Tuning an antibody Fv against SH3 domain-binding glutamic acid-rich-like protein

The target is SH3 domain-binding glutamic acid-rich-like protein, with this sequence: MVIKVFLASSSGSTAIKKKQQDVVGFLEALKIDHAQLDIASNEDNRLWMRENVPGEKKPTSGIPLPPQIFNEEMYCGDYDTFFDAKEDNTVYEFLGLTPPPGSKRKVAEEEEQEEGEEDKED

The starting Fv, with its heavy and light chains each numbered sequentially, is: VH: EVQLVESGGGLVQPGGSLRLSCAASGFTLDVYIMHWVRQAPGKGLEWVASILAILGITSYADSVKGRFTISADTSKNTAYLQMNSLRAEDTAVYYCARQELLKDKYGEPVDVLLYWGQGTLVTVSS VL: DIQMTQSPSSLSASVGDRVTITCRASQSIGNYLAWYQQKPGKAPKLLIYSASTLQSGVPSRFSGSRSGTDFTLTISSLQPEDFATYYCQQSYGDPFKRTFGQGTKVEIK

This is the structural model for those sequences.
Amino acid sequence: MVIKVFLASSSGSTAIKKKQQDVVGFLEALKIDHAQLDIASNEDNRLWMRENVPGEKKPTSGIPLPPQIFNEEMYCGDYDTFFDAKEDNTVYEFLGLTPPPGSKRKVAEEEEQEEGEEDKED
Amino acid sequence: EVQLVESGGGLVQPGGSLRLSCAASGFTLDVYIMHWVRQAPGKGLEWVASILAILGITSYADSVKGRFTISADTSKNTAYLQMNSLRAEDTAVYYCARQELLKDKYGEPVDVLLYWGQGTLVTVSS
Amino acid sequence: DIQMTQSPSSLSASVGDRVTITCRASQSIGNYLAWYQQKPGKAPKLLIYSASTLQSGVPSRFSGSRSGTDFTLTISSLQPEDFATYYCQQSYGDPFKRTFGQGTKVEIK
């Protein structure tokens, strides 16, 4: 499975540059294989991205703002949903990947069961 | 309300340079695809260039590649067309236009050029 | 790369006439075609998009249709304010590139 990050390398927006770097840097830190697909210089990349990002994520320009994240052809999300997954420590779920062995986050998925014992960091 | 005002047209000699401006009001220019479209006297419309400033994406017609540069200054809410190495065939009224994503009668999104400026005349002549 | 061939180049008509203008795309573009009206000294005005959807405020005497790569603009009963030049424009593929037909001038007979 190949994670694809659509981005605009030529963006003049500081906010977009930081969001793109946050996504790419996080994937690199976790050693998650990914391809960076530029939409500024590559027409095929931006057409594919526009066609495959859900309609509710498209702004009035019709061009979804990068970064946009896919696992192969499966839409994972945009920066806001990536940020939420990072805060919740659910990035592997967000990417449609299996967590590495020994992941600390396995407990969170079923845990509504222990609302009162937040001390279980073992 | 949305308004686009072109300026900077005039008479220039072949080989010369000129910079056109498209001042936008009533909206933030850099989040829309902005176009330059020209019309030679007595002729039809010809697409020239486009920009989405927030992403730094530009595109050019083959007839102007390498000679024209589209840009934007977000602090002035203005798009520009820098025209270098001008030729007689560049003589035209130059319009700027804002692209819209509208839904058709079946709910499908479609791009259109909805808002246009008044145009500015560029004459390239000795 | 998409060529738009518009016909006729001009036509003469009287108030009340039915007017038909055609535009052919050099390849399949689905319904991604718009029609614009331009009066002398004015910027183009959007009439129809997605082949057959009327833009807000456009009179119902204007209609658009598609058959394969052939697109038609029809004015059912020509009015004095309809004497203008009409352009088709493809809106298919790359949203950063546009192609216009060469235009059809509708003149008073």
């Amino acid at each position: 499975m190949v994670i694809k990050v659509f981005l605009a390398s030529s963006s003049g927006s500081t906010a977009i540059k930081k969001k793109q770097q946050d996504v790419v840097g996080f994937l690199e830190a976790l050693k998650i294989d990914h391809a960076q697909l530029d939409i500024a210089s590559n027409e095929d990349n931006r057409l594919w991205m526009r066609e495959n990002v859900p309609g509710e994520k498209k702004p009035t320009s019709g061009i979804p703002l990068p970064p946009q994240i896919f696992n192969e052809e499966m839409y994972c999300g945009d920066y806001d949903t990536f940020f939420d997954a990072k805060e919740d420590n659910t990035v592997y779920e967000f990417l449609g990947l299996t967590p590495p062995p020994g992941s600390k986050r396995k407990v969170a998925e079923e845990e509504e069961q222990e609302e009162g014992e937040e001390d279980k960091e073992d | 309300e949305v308004q686009l005002v072109e300026s900077g047209g005039g008479l220039v000699q072949p080989g010369g340079s000129l910079r056109l401006s498209c001042a936008a009001s009533g909206f933030t220019l850099d989040v829309y695809i902005m176009h330059w479209v020209r019309q030679a006297p007595g002729k039809g419309l010809e697409w020239v260039a486009s920009i989405l400033a927030i992403l730094g994406i530009t595109s050019y017609a083959d007839s102007v590649k390498g000679r024209f540069t589209i840009s934007a200054d977000t602090s002035k809410n203005t798009a520009y067309l820098q025209m270098n190495s001008l030729r007689a065939e560049d003589t035209a009224v130059y319009y700027c236009a804002r692209q819209e994503l509208l839904k058709d009668k079946y709910g499908e999104p479609v791009d259109v050029l909805l808002y246009w400026g008044q145009g500015t005349l560029v004459t390239v002549s000795s | 790369d998409i060529q738009m061939t518009q016909s006729p180049s001009s036509l003469s008509a009287s108030v009340g006439d039915r007017v038909t203008i055609t535009c052919r795309a050099s390849q399949s573009i689905g319904n991604y075609l718009a029609w614009y009206q331009q009066k002398p000294g004015k910027a183009p005005k959007l009439l129809i998009y997605s082949a057959s959807t009327l833009q807000s405020g456009v009179p119902s005497r204007f209609s658009g249709s598609r058959s394969g790569t052939d697109f038609t603009l029809t004015i059912s009963s020509l009015q004095p304010e309809d004497f203008a030049t009409y352009y088709c424009q493809q809106s298919y593929g790359d949203p950063f590139k546009r192609t216009f037909g060469q235009g059809t001038k509708v003149e008073i007979k």

Every structure and outcome here is a computed prediction, and none has been tested at the bench.

The first variant combines heavy Ile54→Thr with light Pro95→Arg. Ile54 rests against target Ile16 and makes a backbone hydrogen bond with target Ser11, while Pro95 lies against target Arg50 and Ile63. The result is a large predicted loss, and the starting design remains the working design. The complex cannot be placed reliably, so there are no new contacts to read. Threonine offers less nonpolar surface, and arginine would remove proline's constraint on the loop while bringing positive charge near Arg50. Either could be responsible.

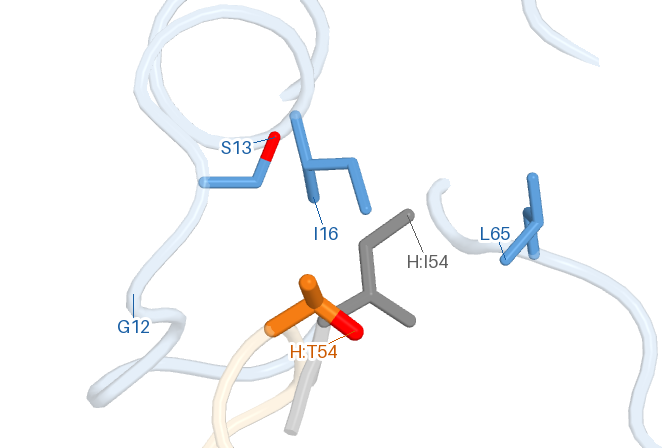
Heavy Ile54→Thr near target Gly12, Ser13, Ile16 and Leu65, with the old side chain gray, the new one orange and the target's residues blue. Here and below, any dashes link polar atoms that lie close in one sampled model; the text counts only contacts that most of the models share.

Next come heavy Leu52→Tyr and light Asp94→Tyr. Leu52 touches target Ile63, and Asp94 forms a salt bridge with target Arg46 while lying against the like-charged target Glu43. This too is a large predicted loss, again without a trustworthy arrangement of the complex. The bulky rings may be hard to accommodate, but this variant cannot tell us which matters.

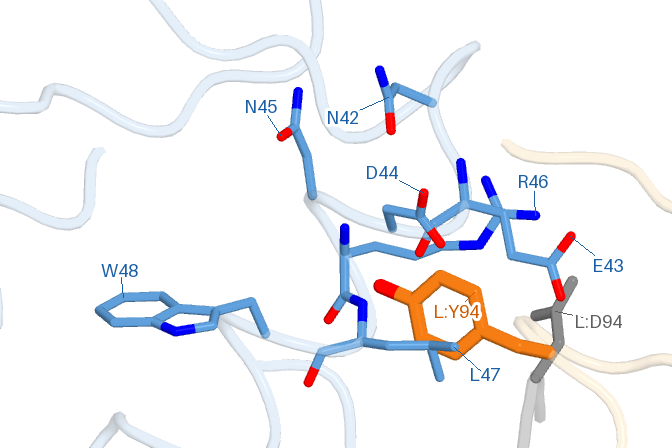
Light Asp94→Tyr, laid onto the earlier design's pose, with target residues including Glu43, Arg46 and Leu47.

Heavy Val31→Lys changes a residue in CDR-H1 that only grazes target Ser61. It gives a predicted gain and becomes the working design. The lysine also just grazes Ser61, so the contacts do not explain the improvement. Possibly this peripheral site is better off without a branched hydrophobic side chain.

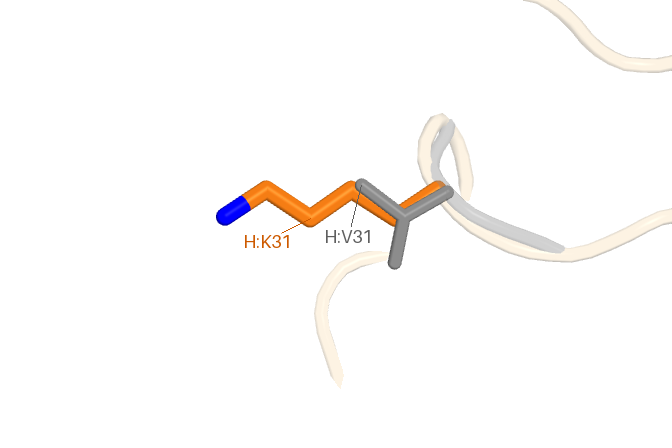
Heavy Val31→Lys, with no target residue close enough to be drawn.

Heavy Leu55→Thr and Gly56→Asn alter neighbors in CDR-H2. Leu55 sits against target Ala8, Leu65 and Pro66 and makes a backbone hydrogen bond with target Ser10, while Gly56 brushes target Ser10 and Ser11. The pair produces a predicted loss and is set aside. Both new residues make backbone hydrogen bonds with Ser10, but Thr55 keeps only Pro66 of its nonpolar partners. Heavy Ile57 picks up target Ala8 and Ile39, while heavy Ile54 lets go of target Ser11 and Ile16. I suspect the loop shifts, whether through the smaller side chain at 55 or the loss of glycine's flexibility.

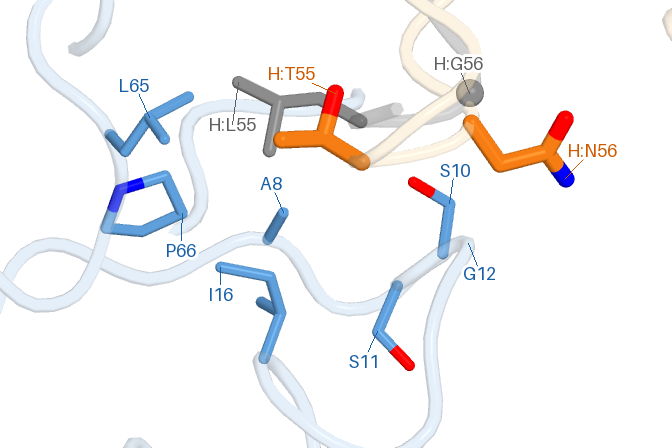
Heavy Leu55→Thr and Gly56→Asn, with target residues including Ala8, Ser10, Leu65 and Pro66.

In CDR-L3, light Gly93→Arg comes together with light Arg98→Leu. Gly93 has only glancing contact with target Leu47 and Arg50, and Arg98 sits close to the equally positive Arg50. The outcome is a predicted gain, and both changes join the working design. Arg93 forms a salt bridge with target Glu51 and a backbone hydrogen bond with Arg50, while Leu98 has no lasting contact with the target. Light Asp94 trades its bridge to target Arg46 for contact with Leu47, and light Pro95 leaves target Ile63. Positive charge has in effect moved from a likely repulsion to a complementary partner, though the credit cannot be divided between the changes.

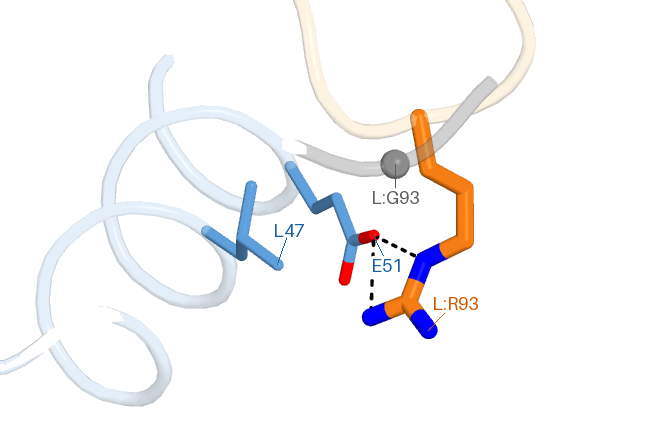
Light Gly93→Arg beside target Leu47 and Glu51.

Heavy Leu52→Val shortens the side chain touching target Ile63, and heavy Asp111→Asn neutralizes the CDR-H3 residue that bridges to target Arg50. Together they bring a large predicted loss. Val52 scarcely reaches Ile63, and Asn111 only skims target Arg50 and Ser61. Heavy Leu101 also loses its backbone hydrogen bond with target Thr60 and its contact with target Gly62. Weaker packing and the missing salt bridge are both plausible causes.

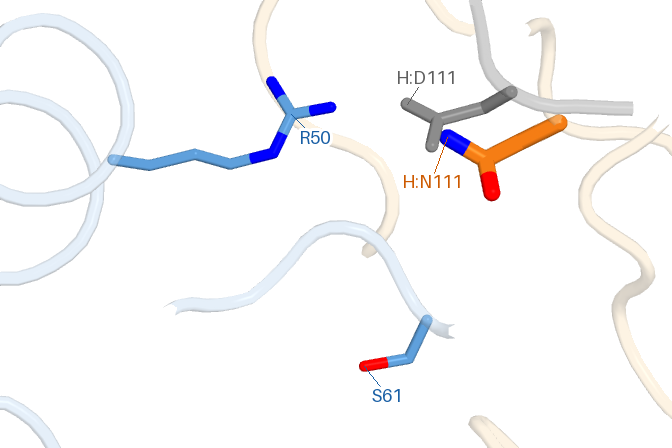
Heavy Asp111→Asn with target Arg50 and Ser61.

Light Phe96→Tyr adds a hydroxyl to a ring lying against target Arg46 and Ile63. A predicted gain follows, and the tyrosine is carried forward. It stays on Arg46 but no longer leans on Ile63, while heavy Lys31 now reaches target Leu65. A slightly more polar ring may suit the arginine's surroundings, but no new hydrogen bond appears to confirm that.

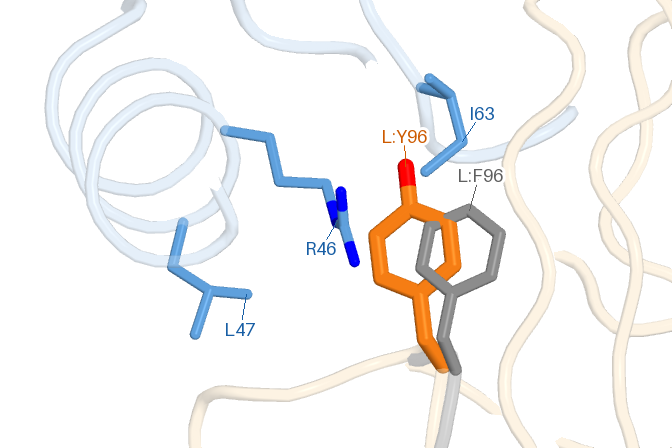
Light Phe96→Tyr with target Arg46, Leu47 and Ile63.

Heavy Ile54→Gln replaces a residue that now nestles against target Ser13, Ile16 and Leu65 and keeps its backbone hydrogen bond with target Ser11. The predicted loss is large. Gln54 retains Ser11 and Ile16 and even adds a hydrogen bond between its backbone and that of target Gly12, but it gives up Ser13 and Leu65. Heavy Lys31 loses Leu65 as well, and heavy Leu101 loses target Lys58. The patch appears to prefer a nonpolar side chain, which would also fit the earlier variant containing Thr54.

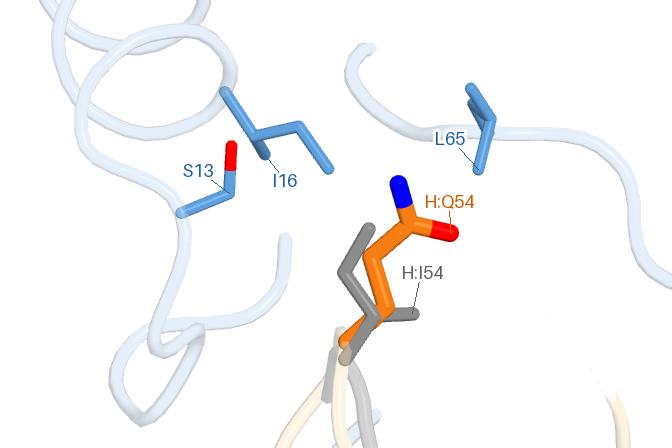
Heavy Ile54→Gln with target Ser13, Ile16 and Leu65.

Heavy Leu52→Tyr now returns by itself, replacing the leucine that touches target Ile63. Even alone, it causes a large predicted loss. The tyrosine reaches more of the target, spanning Gly62, Ile63 and Leu65, but heavy Lys31 parts from Leu65 and heavy Ile54 from target Ser13. The ring probably crowds its neighbors out of place. With the valine variant in mind, leucine looks about the right size here.

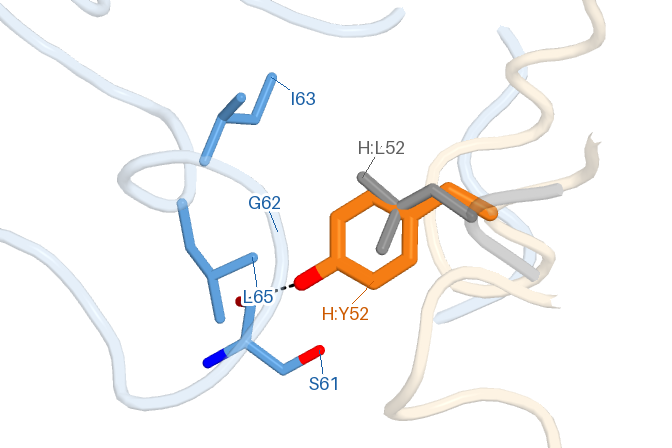
Heavy Leu52→Tyr with target Ser61, Gly62, Ile63 and Leu65.

Heavy Ile33→Arg changes another residue that rests on target Ile63. It leads to a large predicted loss, with no dependable model of the complex. A long, charged side chain is presumably a poor match for this hydrophobic contact, where it would have to give up favorable interactions with water.

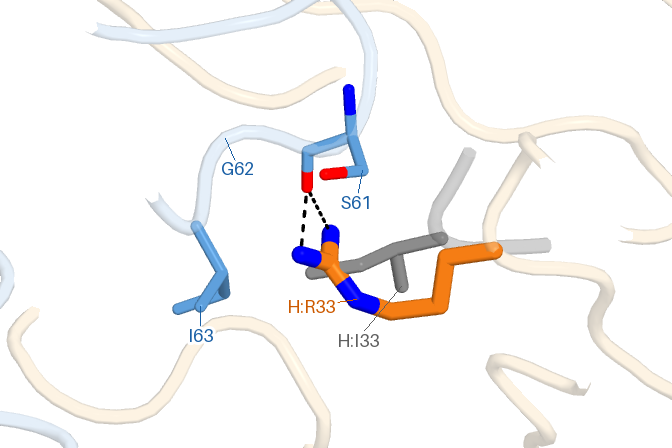
Heavy Ile33→Arg with target Ser61, Gly62 and Ile63.

Heavy Glu100→Asn and Val110→Ser both fall in CDR-H3. Glu100 lightly brushes target Thr60 and Ser61, and Val110 has no consistent target contact. The prediction is essentially unchanged, so the working design stays as it is. Asn100 still brushes Thr60 and Ser110 remains uninvolved, suggesting that neither side chain carries much of the interface.

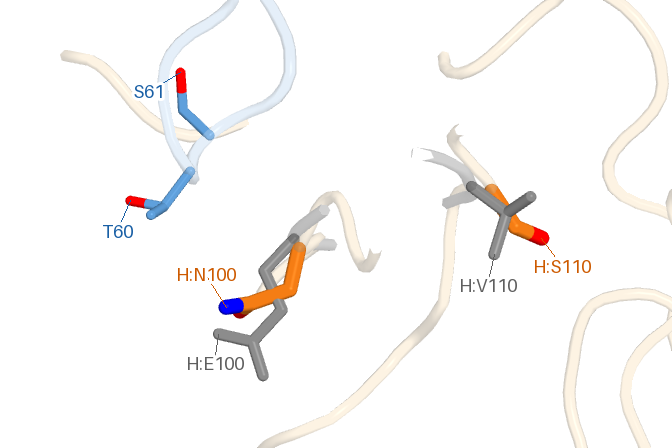
Heavy Glu100→Asn and Val110→Ser with target Thr60 and Ser61.

Heavy Tyr32→Asp swaps a ring that lies against target Ser61 for a short acid. This is a predicted loss. Asp32 hardly reaches Ser61, and heavy Lys31 loses both its contact with target Leu65 and the backbone hydrogen bond it has been making with Ser61. Heavy Leu101 leaves target Lys58, although heavy Leu55 regains Leu65. The ring probably helps seat the surrounding loops against this stretch of the target.

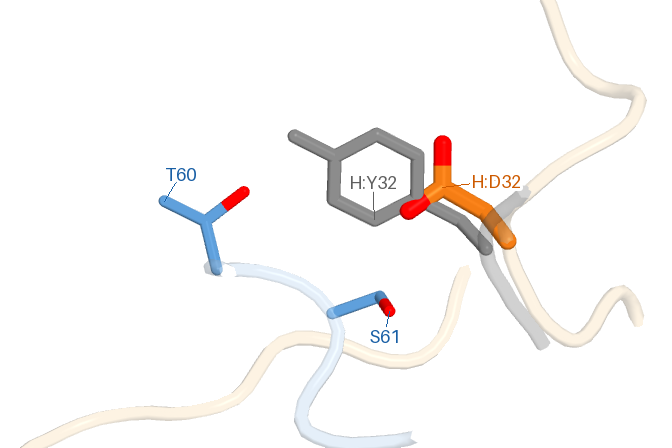
Heavy Tyr32→Asp with target Thr60 and Ser61.

Heavy Leu55→Ile and Ile57→Leu exchange isomers. In the working design Leu55 contacts target Pro66, and Ile57 lies against target Ala40 and Arg46. The exchange yields a large predicted loss. Ile55 keeps Pro66 and adds target Ala8, Ile39 and a backbone hydrogen bond with Ser10, while Leu57 keeps Arg46 but loses Ala40. These contacts hardly account for so large an effect. The position of the side-chain branch may matter at either site, and both variants with a beta-branched residue at 55 fare poorly.

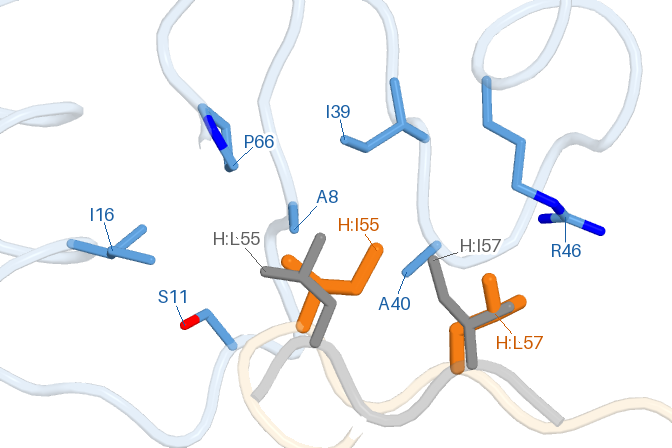
Heavy Leu55→Ile and Ile57→Leu, with target residues including Ala8, Ile39, Ala40, Arg46 and Pro66.

Heavy Asp111→Val, on its own, replaces the acid that pairs with target Arg50. Here the predicted loss is large. Val111 makes only marginal contact with Arg50, and heavy Lys31 loses target Ser61 and Leu65, although light Pro95 recovers target Ile63. Both variants that remove this charge do badly, which points to the salt bridge as an anchor.

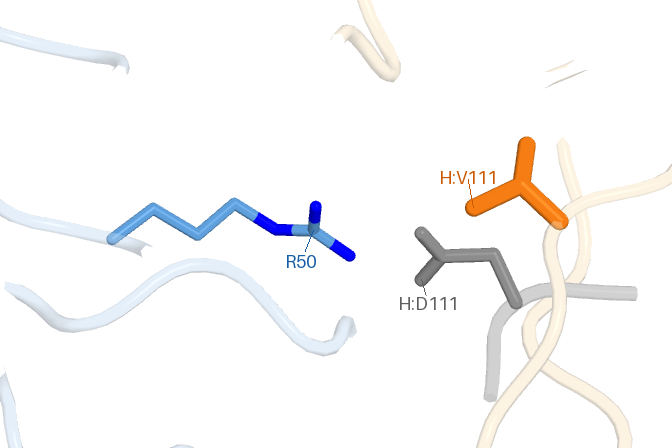
Heavy Asp111→Val beside target Arg50.

Heavy Lys31→Gly removes the side chain from a residue that touches target Leu65 and makes a backbone hydrogen bond with target Ser61. There is no clear predicted change, and lysine stays. Glycine preserves the hydrogen bond, while the Leu65 contact disappears and heavy Ile54 loses target Ser13. The lysine side chain thus seems dispensable, and the earlier gain may have owed more to removing valine.

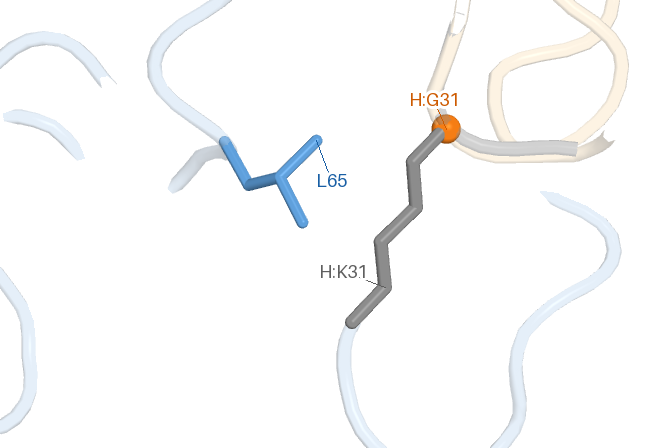
Heavy Lys31→Gly near target Leu65.

Light Tyr96→Glu puts an acid in place of the ring lying against target Arg46. It comes out as a large predicted loss. Glu96 stays against Arg46 and forms a salt bridge with it, while heavy Lys31 loses target Leu65. The charge pair apparently cannot replace a broad aromatic surface, perhaps because a carboxylate is costly to shield from water near target Leu47 and Ile63.

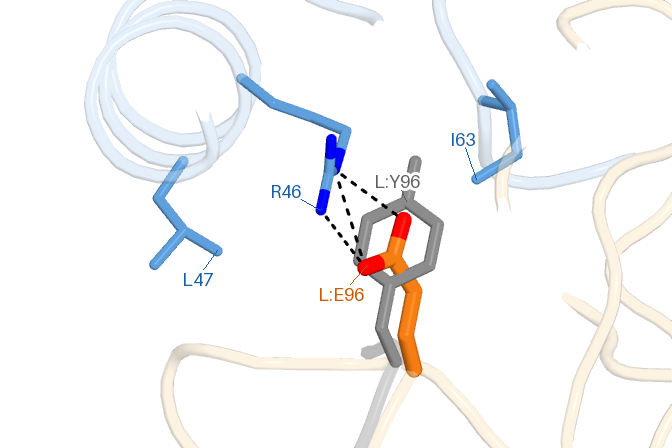
Light Tyr96→Glu with target Arg46, Leu47 and Ile63.

Light Asp94→Glu lengthens an acid that touches target Leu47 and sits near target Glu43. Modest as the change is, it gives a large predicted loss. Glu94 remains close to the like-charged Glu43 and no longer contacts Leu47, so it seems to keep the liability and lose the packing. The earlier variant containing Tyr94 is compatible with a preference for something short, though its other change is damaging by itself.

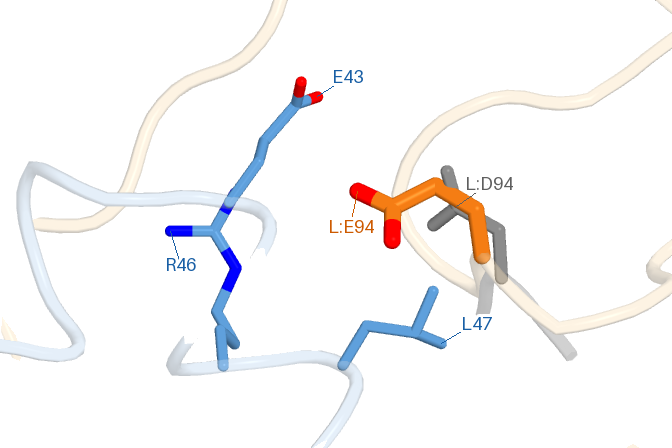
Light Asp94→Glu with target Glu43, Arg46 and Leu47.

The best design overall carries heavy Val31→Lys and light Gly93→Arg, Phe96→Tyr and Arg98→Leu. It represents a large predicted gain over the start, and its interface is modelled with confidence. Its sequence is: VH: EVQLVESGGGLVQPGGSLRLSCAASGFTLDKYIMHWVRQAPGKGLEWVASILAILGITSYADSVKGRFTISADTSKNTAYLQMNSLRAEDTAVYYCARQELLKDKYGEPVDVLLYWGQGTLVTVSS VL: DIQMTQSPSSLSASVGDRVTITCRASQSIGNYLAWYQQKPGKAPKLLIYSASTLQSGVPSRFSGSRSGTDFTLTISSLQPEDFATYYCQQSYRDPYKLTFGQGTKVEIK

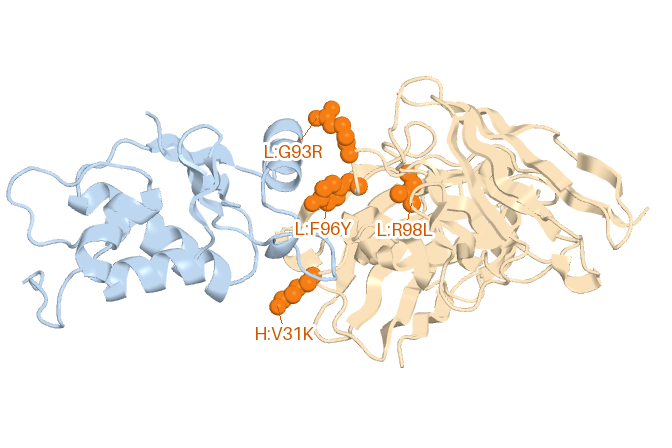
The whole final complex, with the target pale blue, the binder pale orange and the side chains that differ from the start shown as orange spheres.

Against this target, the predictions favor closely fitting nonpolar side chains on the heavy chain: Ile33 and Leu52 on target Ile63, Ile54 against target Ile16 and Leu65, Leu55 on target Pro66, and Ile57 on target Ala40 and Arg46, though the last two were only changed in pairs. Heavy Tyr32 supplies a ring against target Ser61, and backbone hydrogen bonds from heavy Lys31, Ile54 and Leu101 hold the target's loops. The side chains at heavy 31, 100 and 110 look more forgiving.

Along the target's charged helix, they favor an acid at heavy 111 for Arg50, an aromatic ring at light 96 for Arg46, and a short aspartate at light 94 beside Leu47. They also favor arginine at light 93 for target Glu51, together with a neutral residue at light 98. Light Pro95 on target Arg50 and the bridge from light Lys97 to target Glu43 persist, though neither was tested alone. They disfavor polar or charged residues on the hydrophobic patches, extra bulk at heavy 52, and giving up a well-fitting side chain for a new hydrogen bond or salt bridge.